Student: The target is a DUF2007 domain-containing protein from Brevibacillus: MEKSLYFVVSWADAKQYSDALKKLGIEHIIETPEEIPSLVPGELAFVFPSLPVRIYAKVRTLFSHNGKRY

The starting binder is a nanobody: EVQLVESGGGLVQPGGSLTLSCAASGSVFNIYAMAWYRQAPGKKRELVAGITNKGSAEYMDSVKGRFTISRDNAKNSVYLQMNSLRAEDTAVYYCTALQISSSGTSLSAYWGQGTLVTVSS

Backbone model:
Amino acid sequence: MEKSLYFVVSWADAKQYSDALKKLGIEHIIETPEEIPSLVPGELAFVFPSLPVRIYAKVRTLFSHNGKRY
Amino acid sequence: EVQLVESGGGLVQPGGSLTLSCAASGSVFNIYAMAWYRQAPGKKRELVAGITNKGSAEYMDSVKGRFTISRDNAKNSVYLQMNSLRAEDTAVYYCTALQISSSGTSLSAYWGQGTLVTVSS
């Protein structure tokens, strides 16, 4: 999977986002500070490929922001 | 599935010490990253300290030098040694376990019920 953008969440919220993305059928991977050095311990990143406009809109709504370029 | 039980909370005076314990049961403990979170009244839950399954530890800035996270894989336990306690450390402390699959496509996360720490004179 190419890596285009990511959304940072805390461990506290990670499962709800993972479950929501799986329910929506949206492809993603989860990365840690080991992969993304700007993260601190206790943060995770939900990483996405380039998304069609309709899918990106759903992801933006779920996370309530635009995300960061990978 | 993992069940987590915290213990060791209580009332302590400023400058005092407490050791929190978290006992894990169920699945294999040594594959999980472990962390302590806390939630003070009227505040959002925040990370206090985390420790990877390989033993690497990280801390929030306000607790560095005062708190120490450790794990004992033989006892399926994680600990938080809290020294030089301050009133702002008053919170419910939660133990959590996290595992991300090697592919990064799934995660498992578990939380304990919490143990109350009150720092008051």
């Amino acid at each position: 999977m190419e890596k285009s953008l990511y959304f940072v969440v805390s461990w506290a919220d990670a499962k709800q986002y993972s479950d929501a993305l799986k329910k929506l059928g949206i492809e993603h991977i989860i990365e840690t500070p080991e992969e993304i050095p700007s993260l601190v311990p206790g943060e995770l990143a939900f990483v996405f490929p380039s998304l069609p406009v309709r899918i990106y809109a759903k992801v933006r709504t779920l996370f309530s922001h635009n995300g960061k370029r990978y | 599935e993992v069940q987590l039980v915290e213990s060791g909370g209580g009332l302590v005076q400023p400058g005092g010490s407490l050791t929190l314990s978290c006992a894990a049961s169920g699945s294999v403990f040594n594959i999980y990253a472990m962390a302590w979170y806390r939630q003070a009244p009227g505040k959002k839950r925040e990370l206090v300290a985390g420790i990877t399954n390989k033993g690497s530890a990280e801390y929030m800035d306000s607790v560095k030098g005062r708190f120490t996270i450790s794990r004992d894989n033989a006892k399926n336990s994680v600990y938080l040694q809290m020294n030089s306690l301050r009133a702002e450390d008053t919170a419910v402390y939660y133990c959590t376990a996290l595992q991300i699959s090697s592919s990064g496509t799934s995660l498992s996360a578990y939380w304990g019920q919490g143990t109350l720490v009150t720092v008051s004179s």

Where is the site?

Tutor: It spans target helix residues W11, A14, K15, S18 and K22, strand residues including I30 and L44, and loop residues H28, T32 to E34 and V40 to G42. Numbering is sequential along each chain, not by an antibody scheme. Every structure and binding effect here comes from prediction rather than laboratory measurement. Each mutant is compared with the parent sequence, meaning the best design so far.

Student: How do L98A and G104L, both in CDR3, affect the starting binder?

Tutor: This mutant probably underperforms it. One edit trims a leucine and the other puts one in place of a flexible glycine. Neither design has a reliable pose, so contacts cannot explain the loss.

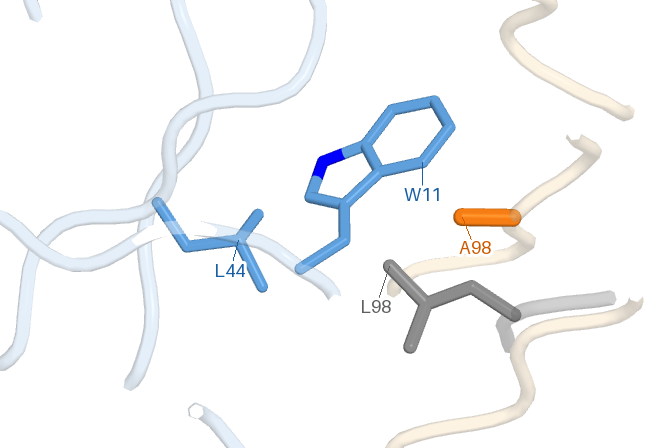
Binder edit L98A near target W11 and L44, with the old side chain gray, the new one orange and target residues blue. Each close-up shows one of several predicted models, with close polar atoms joined by dashes; the description keeps to bonds found in a majority of the models.

Student: Suppose L107N goes into CDR3. What happens to predicted binding?

Tutor: Probably little change at all. A polar amide replaces a hydrophobic side chain, but the binder's placement stays uncertain, and the edit is not kept.

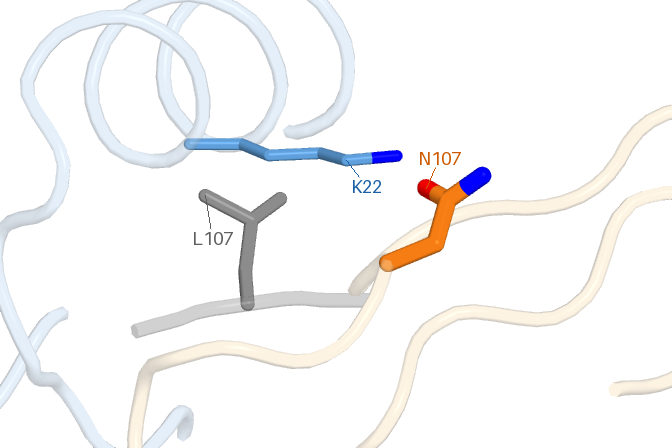
Binder edit L107N near target K22, with the old binder laid onto the new pose.

Student: Do L98E and I100M together improve recognition of the target?

Tutor: No, predicted recognition worsens. CDR3 gains a negative charge and a flexible methionine, but without a trustworthy pose or separate mutants, neither can be blamed.

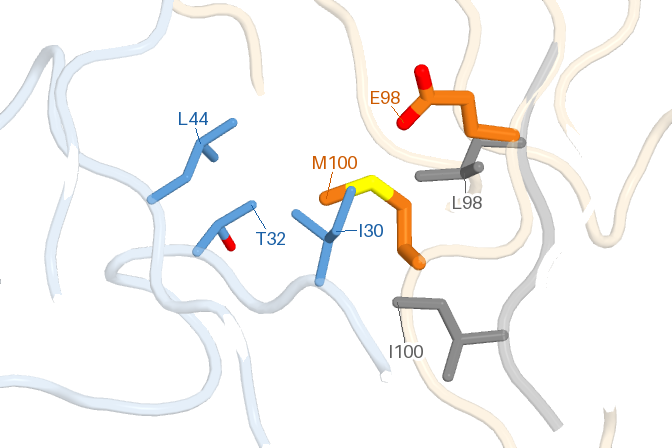
Binder edits L98E and I100M, overlaid near target I30, T32 and L44.

Student: Take E58W in CDR2 with L98F in CDR3. Does binding drop?

Tutor: No, it is predicted to hold steady. A defined pose does appear: binder W58 lies against target W11, P41 and G42, and binder F98 against target W11, A14 and L44. Aromatic rings plausibly suit this nonpolar patch, yet the pair brings no clear advantage and is left behind.

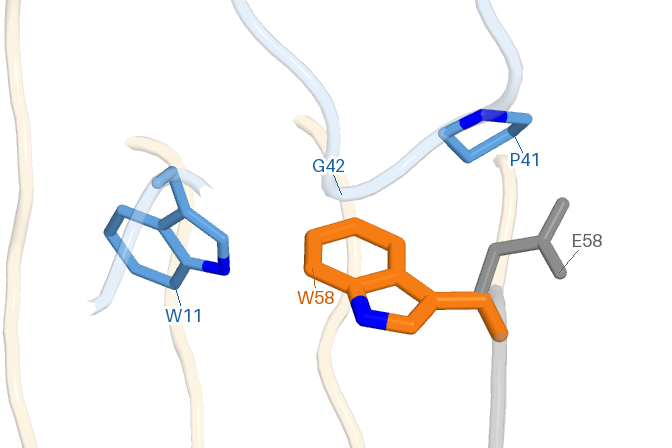
Binder edit E58W, overlaid near target W11, P41 and G42.

Student: Is S103Q predicted to bind more weakly than the parent sequence, or more strongly?

Tutor: Probably neither; they are roughly equal. This CDR3 side chain grows longer while staying polar, and the binder still finds no settled position.

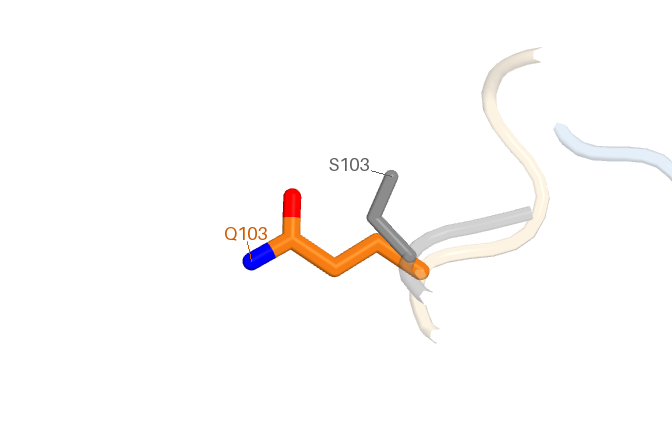
Binder edit S103Q, with no target residue close enough to draw.

Student: How do A33F in CDR1 and L107W in CDR3 alter the interaction?

Tutor: The modelled interaction is diminished. Both add bulky rings, but there is no dependable pose to show whether either is a poor fit. The starting binder remains the parent sequence.

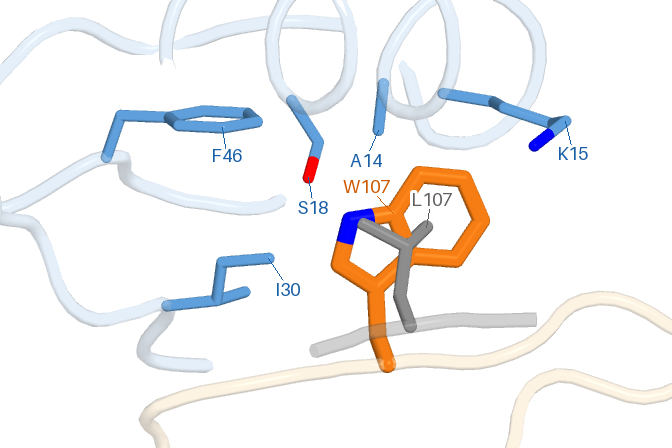
Binder edit L107W near target A14, K15, S18, I30 and F46.

Student: How does A33M in CDR1, with A109L in CDR3, compare with the parent sequence?

Tutor: It probably outperforms it by a wide margin. An uncertain placement gives way to a defined one, with binder M33 against target W11, T32 and P33, and binder L109 also against W11. Longer nonpolar side chains plausibly cover that tryptophan better than alanines can, though the credit belongs to the pair. Both edits carry forward.

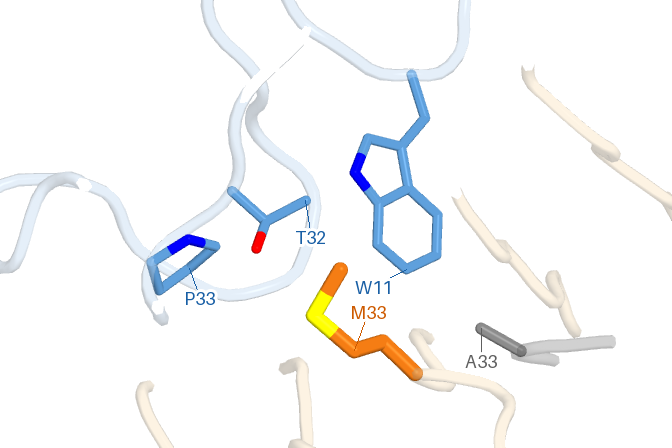
Binder edit A33M near target W11, T32 and P33.

Student: Suppose G50W is introduced into CDR2. What happens?

Tutor: Binding is expected to weaken. Binder G50 only grazes target P41, whereas the tryptophan reaches target W11, P33, P41 and G42. Wider contact need not mean better fit, and the large ring may crowd its neighbors. Glycine stays.

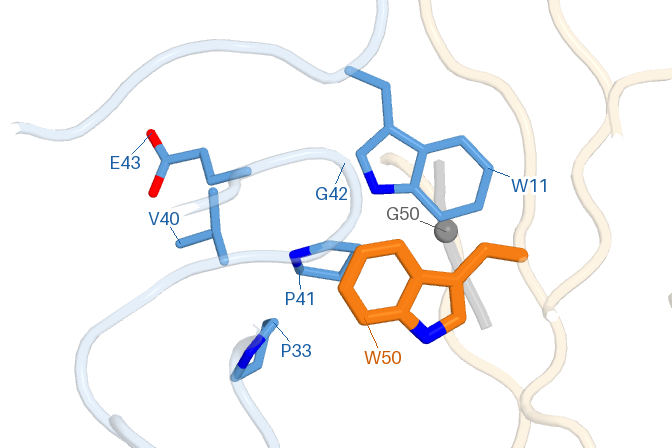
Binder edit G50W near target W11, P33 and V40 to E43.

Student: Does E58L, also in CDR2, improve recognition?

Tutor: No, recognition is expected to worsen. Binder E58 rests against target V40 and P41, while leucine keeps only P41. Glutamate's reach or polar tip may suit this loop better, and it is retained.

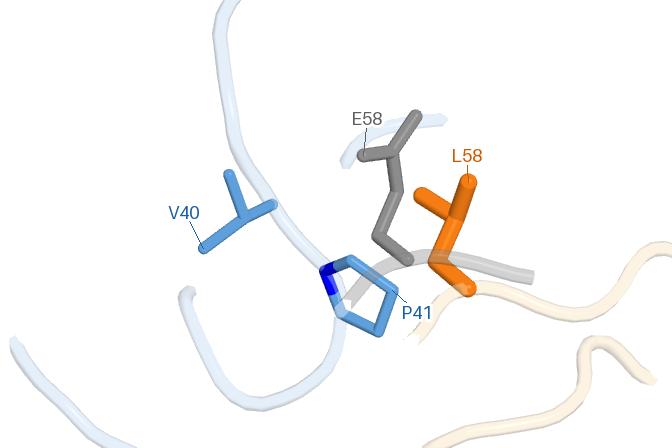
Binder edit E58L near target V40 and P41.

Student: Judge I100Y in CDR3: does binding drop?

Tutor: Yes, predicted binding drops sharply. Binder I100 sits against target I30 and T32, and with tyrosine the binder no longer has a reliable pose. The spot seems to accommodate a compact aliphatic group better than a long ring with a hydroxyl.

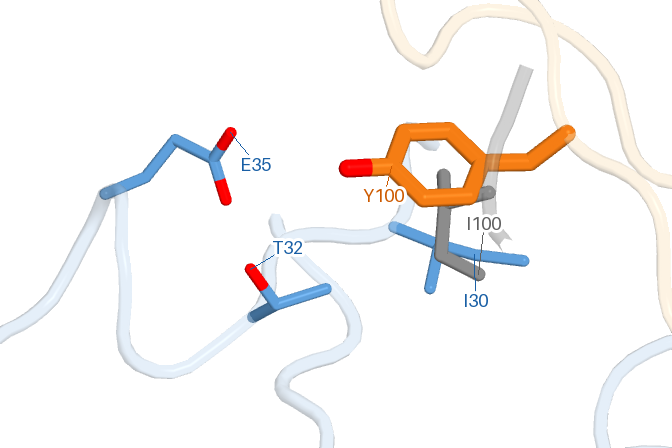
Binder edit I100Y near target I30, T32 and E35.

Student: Would S108F, further along CDR3, be expected to bind more weakly or more strongly?

Tutor: Much more strongly, the prediction says. Neither serine nor phenylalanine makes lasting contact with the target, so direct packing does not explain it. Elsewhere, binder Y37 gains contact with target A12, and binder W111 with target W11. The ring may help shape CDR3 and so position other residues. S108F joins the parent sequence.

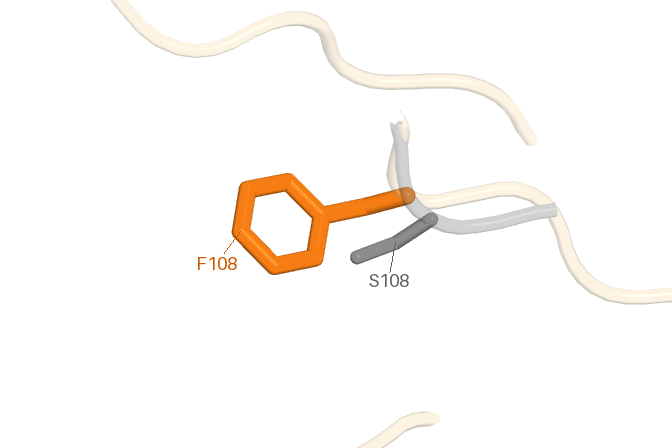
Binder edit S108F, with no target residue close enough to draw.

Student: How does L109I, next door, alter the interaction?

Tutor: The computed interaction is greatly diminished. Both isomers touch target W11, but binder Y37, T52 and L98 lose their contacts with target A12, P41 and L44, respectively. Isoleucine branches closer to the backbone, which may disturb how the whole surface seats. Leucine stays.

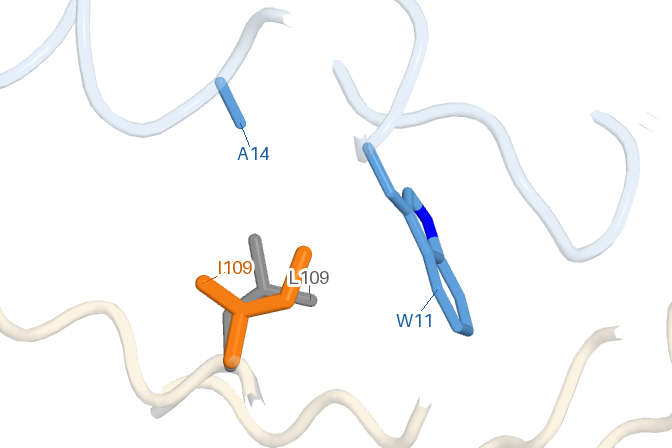
Binder edit L109I near target W11 and A14.

Student: Evaluate M33I in CDR1 against the parent sequence.

Tutor: It probably outperforms it. Methionine touches target W11, T32, P33 and E34, whereas isoleucine keeps only W11, and the pose shifts. Binder Y32 now meets target T32 and P33 and hydrogen-bonds to the backbone of target G42. Binder Y37 gives up its hydrogen bonds to the target backbone at W11 and G42, along with its contact with target A12. The shorter side chain may let the neighboring tyrosine settle in, apparently a worthwhile trade. I33 carries forward.

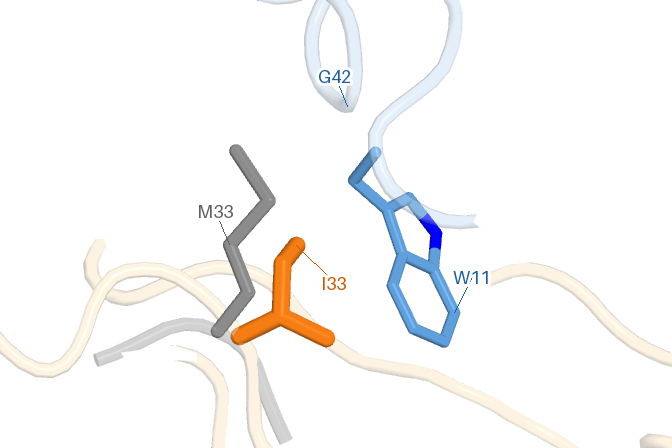
Binder edit M33I, overlaid near target W11 and G42.

Student: Suppose CDR2 takes K54N. What happens to predicted binding?

Tutor: Probably very little. Binder K54 lies against target E34 and forms a salt bridge with it, while asparagine makes no persistent contact. The bridge may be worth little because water competes for both charges. The parent sequence is unchanged.

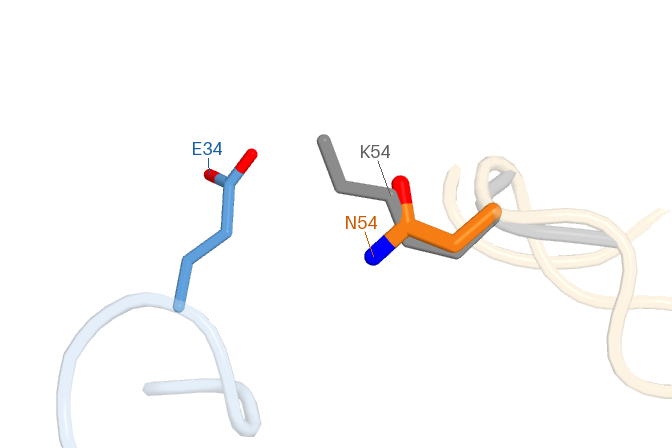
Binder edit K54N near target E34.

Student: Does L98V in CDR3 give better recognition?

Tutor: No, modelled recognition worsens. Leucine touches target W11, and valine touches both W11 and L44, but the pose moves. Binder I33 gains target T32 and P41, and binder Y37 gains target S10. Meanwhile binder Y32 loses target T32, P33 and its hydrogen bond to G42. The shorter valine may draw the binder into a less favorable arrangement, so leucine stays.

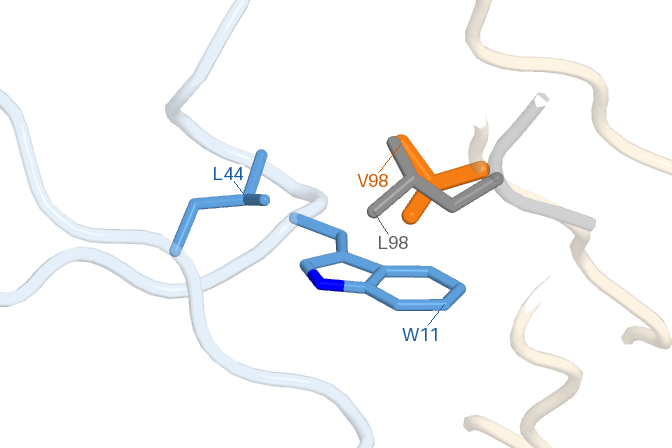
Binder edit L98V, overlaid near target W11 and L44.

Student: Judge T105S in CDR3: does binding drop?

Tutor: Yes, it is predicted to drop steeply. Binder T105 makes backbone hydrogen bonds with target K22 and H28, whereas serine only brushes K22. The pose shifts: binder I33 gains target T32 and binder Y37 regains its bonds to the target backbone, but binder Y32 loses its hold on target T32, P33 and the G42 backbone. Threonine's extra methyl group may keep the loop in its bonding shape. The edit is not kept.

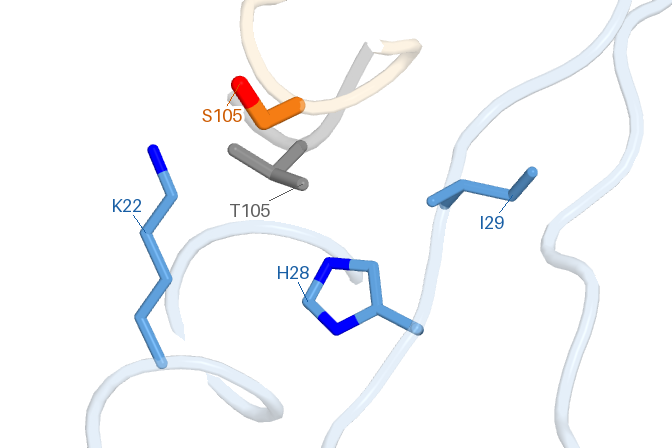
Binder edit T105S near target K22, H28 and I29.

Student: Which design is best overall?

Tutor: The one carrying A33I, S108F and A109L, which has a confidently modelled interface and is predicted to bind far better than the start: EVQLVESGGGLVQPGGSLTLSCAASGSVFNIYIMAWYRQAPGKKRELVAGITNKGSAEYMDSVKGRFTISRDNAKNSVYLQMNSLRAEDTAVYYCTALQISSSGTSLFLYWGQGTLVTVSS

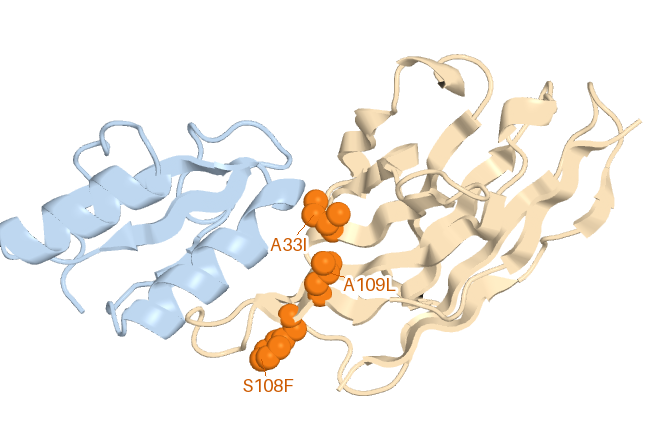
The final complex, with the target pale blue, the binder pale orange and side chains that differ from the start as orange spheres.

Student: What does this target want from a binder?

Tutor: The predictions favor a largely nonpolar cradle for target W11, built from binder I33, A35, Y37, L47 and L98, with a hydrogen bond from binder E58. Beside it, binder Y32 covers target T32, P33 and L44 and bonds to the target backbone at G42 and E43, while binder T52 and S56 meet target P41.

In CDR3, binder I100 rests on target I30, and binder G104 pairs with that residue backbone to backbone. Binder T105 and S106 hydrogen-bond to target K22. Binder L107 bridges the target's helix and strands, and binder L109 ends up against target K15.

Shape matters as much as hydrophobicity. On the binder, the predictions favor isoleucine at 33 and 100, leucine at 98 and 109, glutamate at 58, threonine at 105, and phenylalanine at 108 despite its lack of steady contact. The charge at 54 appears dispensable. The predictions disfavor large rings at 50 or 100, leucine at 58, and even the mild-looking edits L98V, T105S and L109I.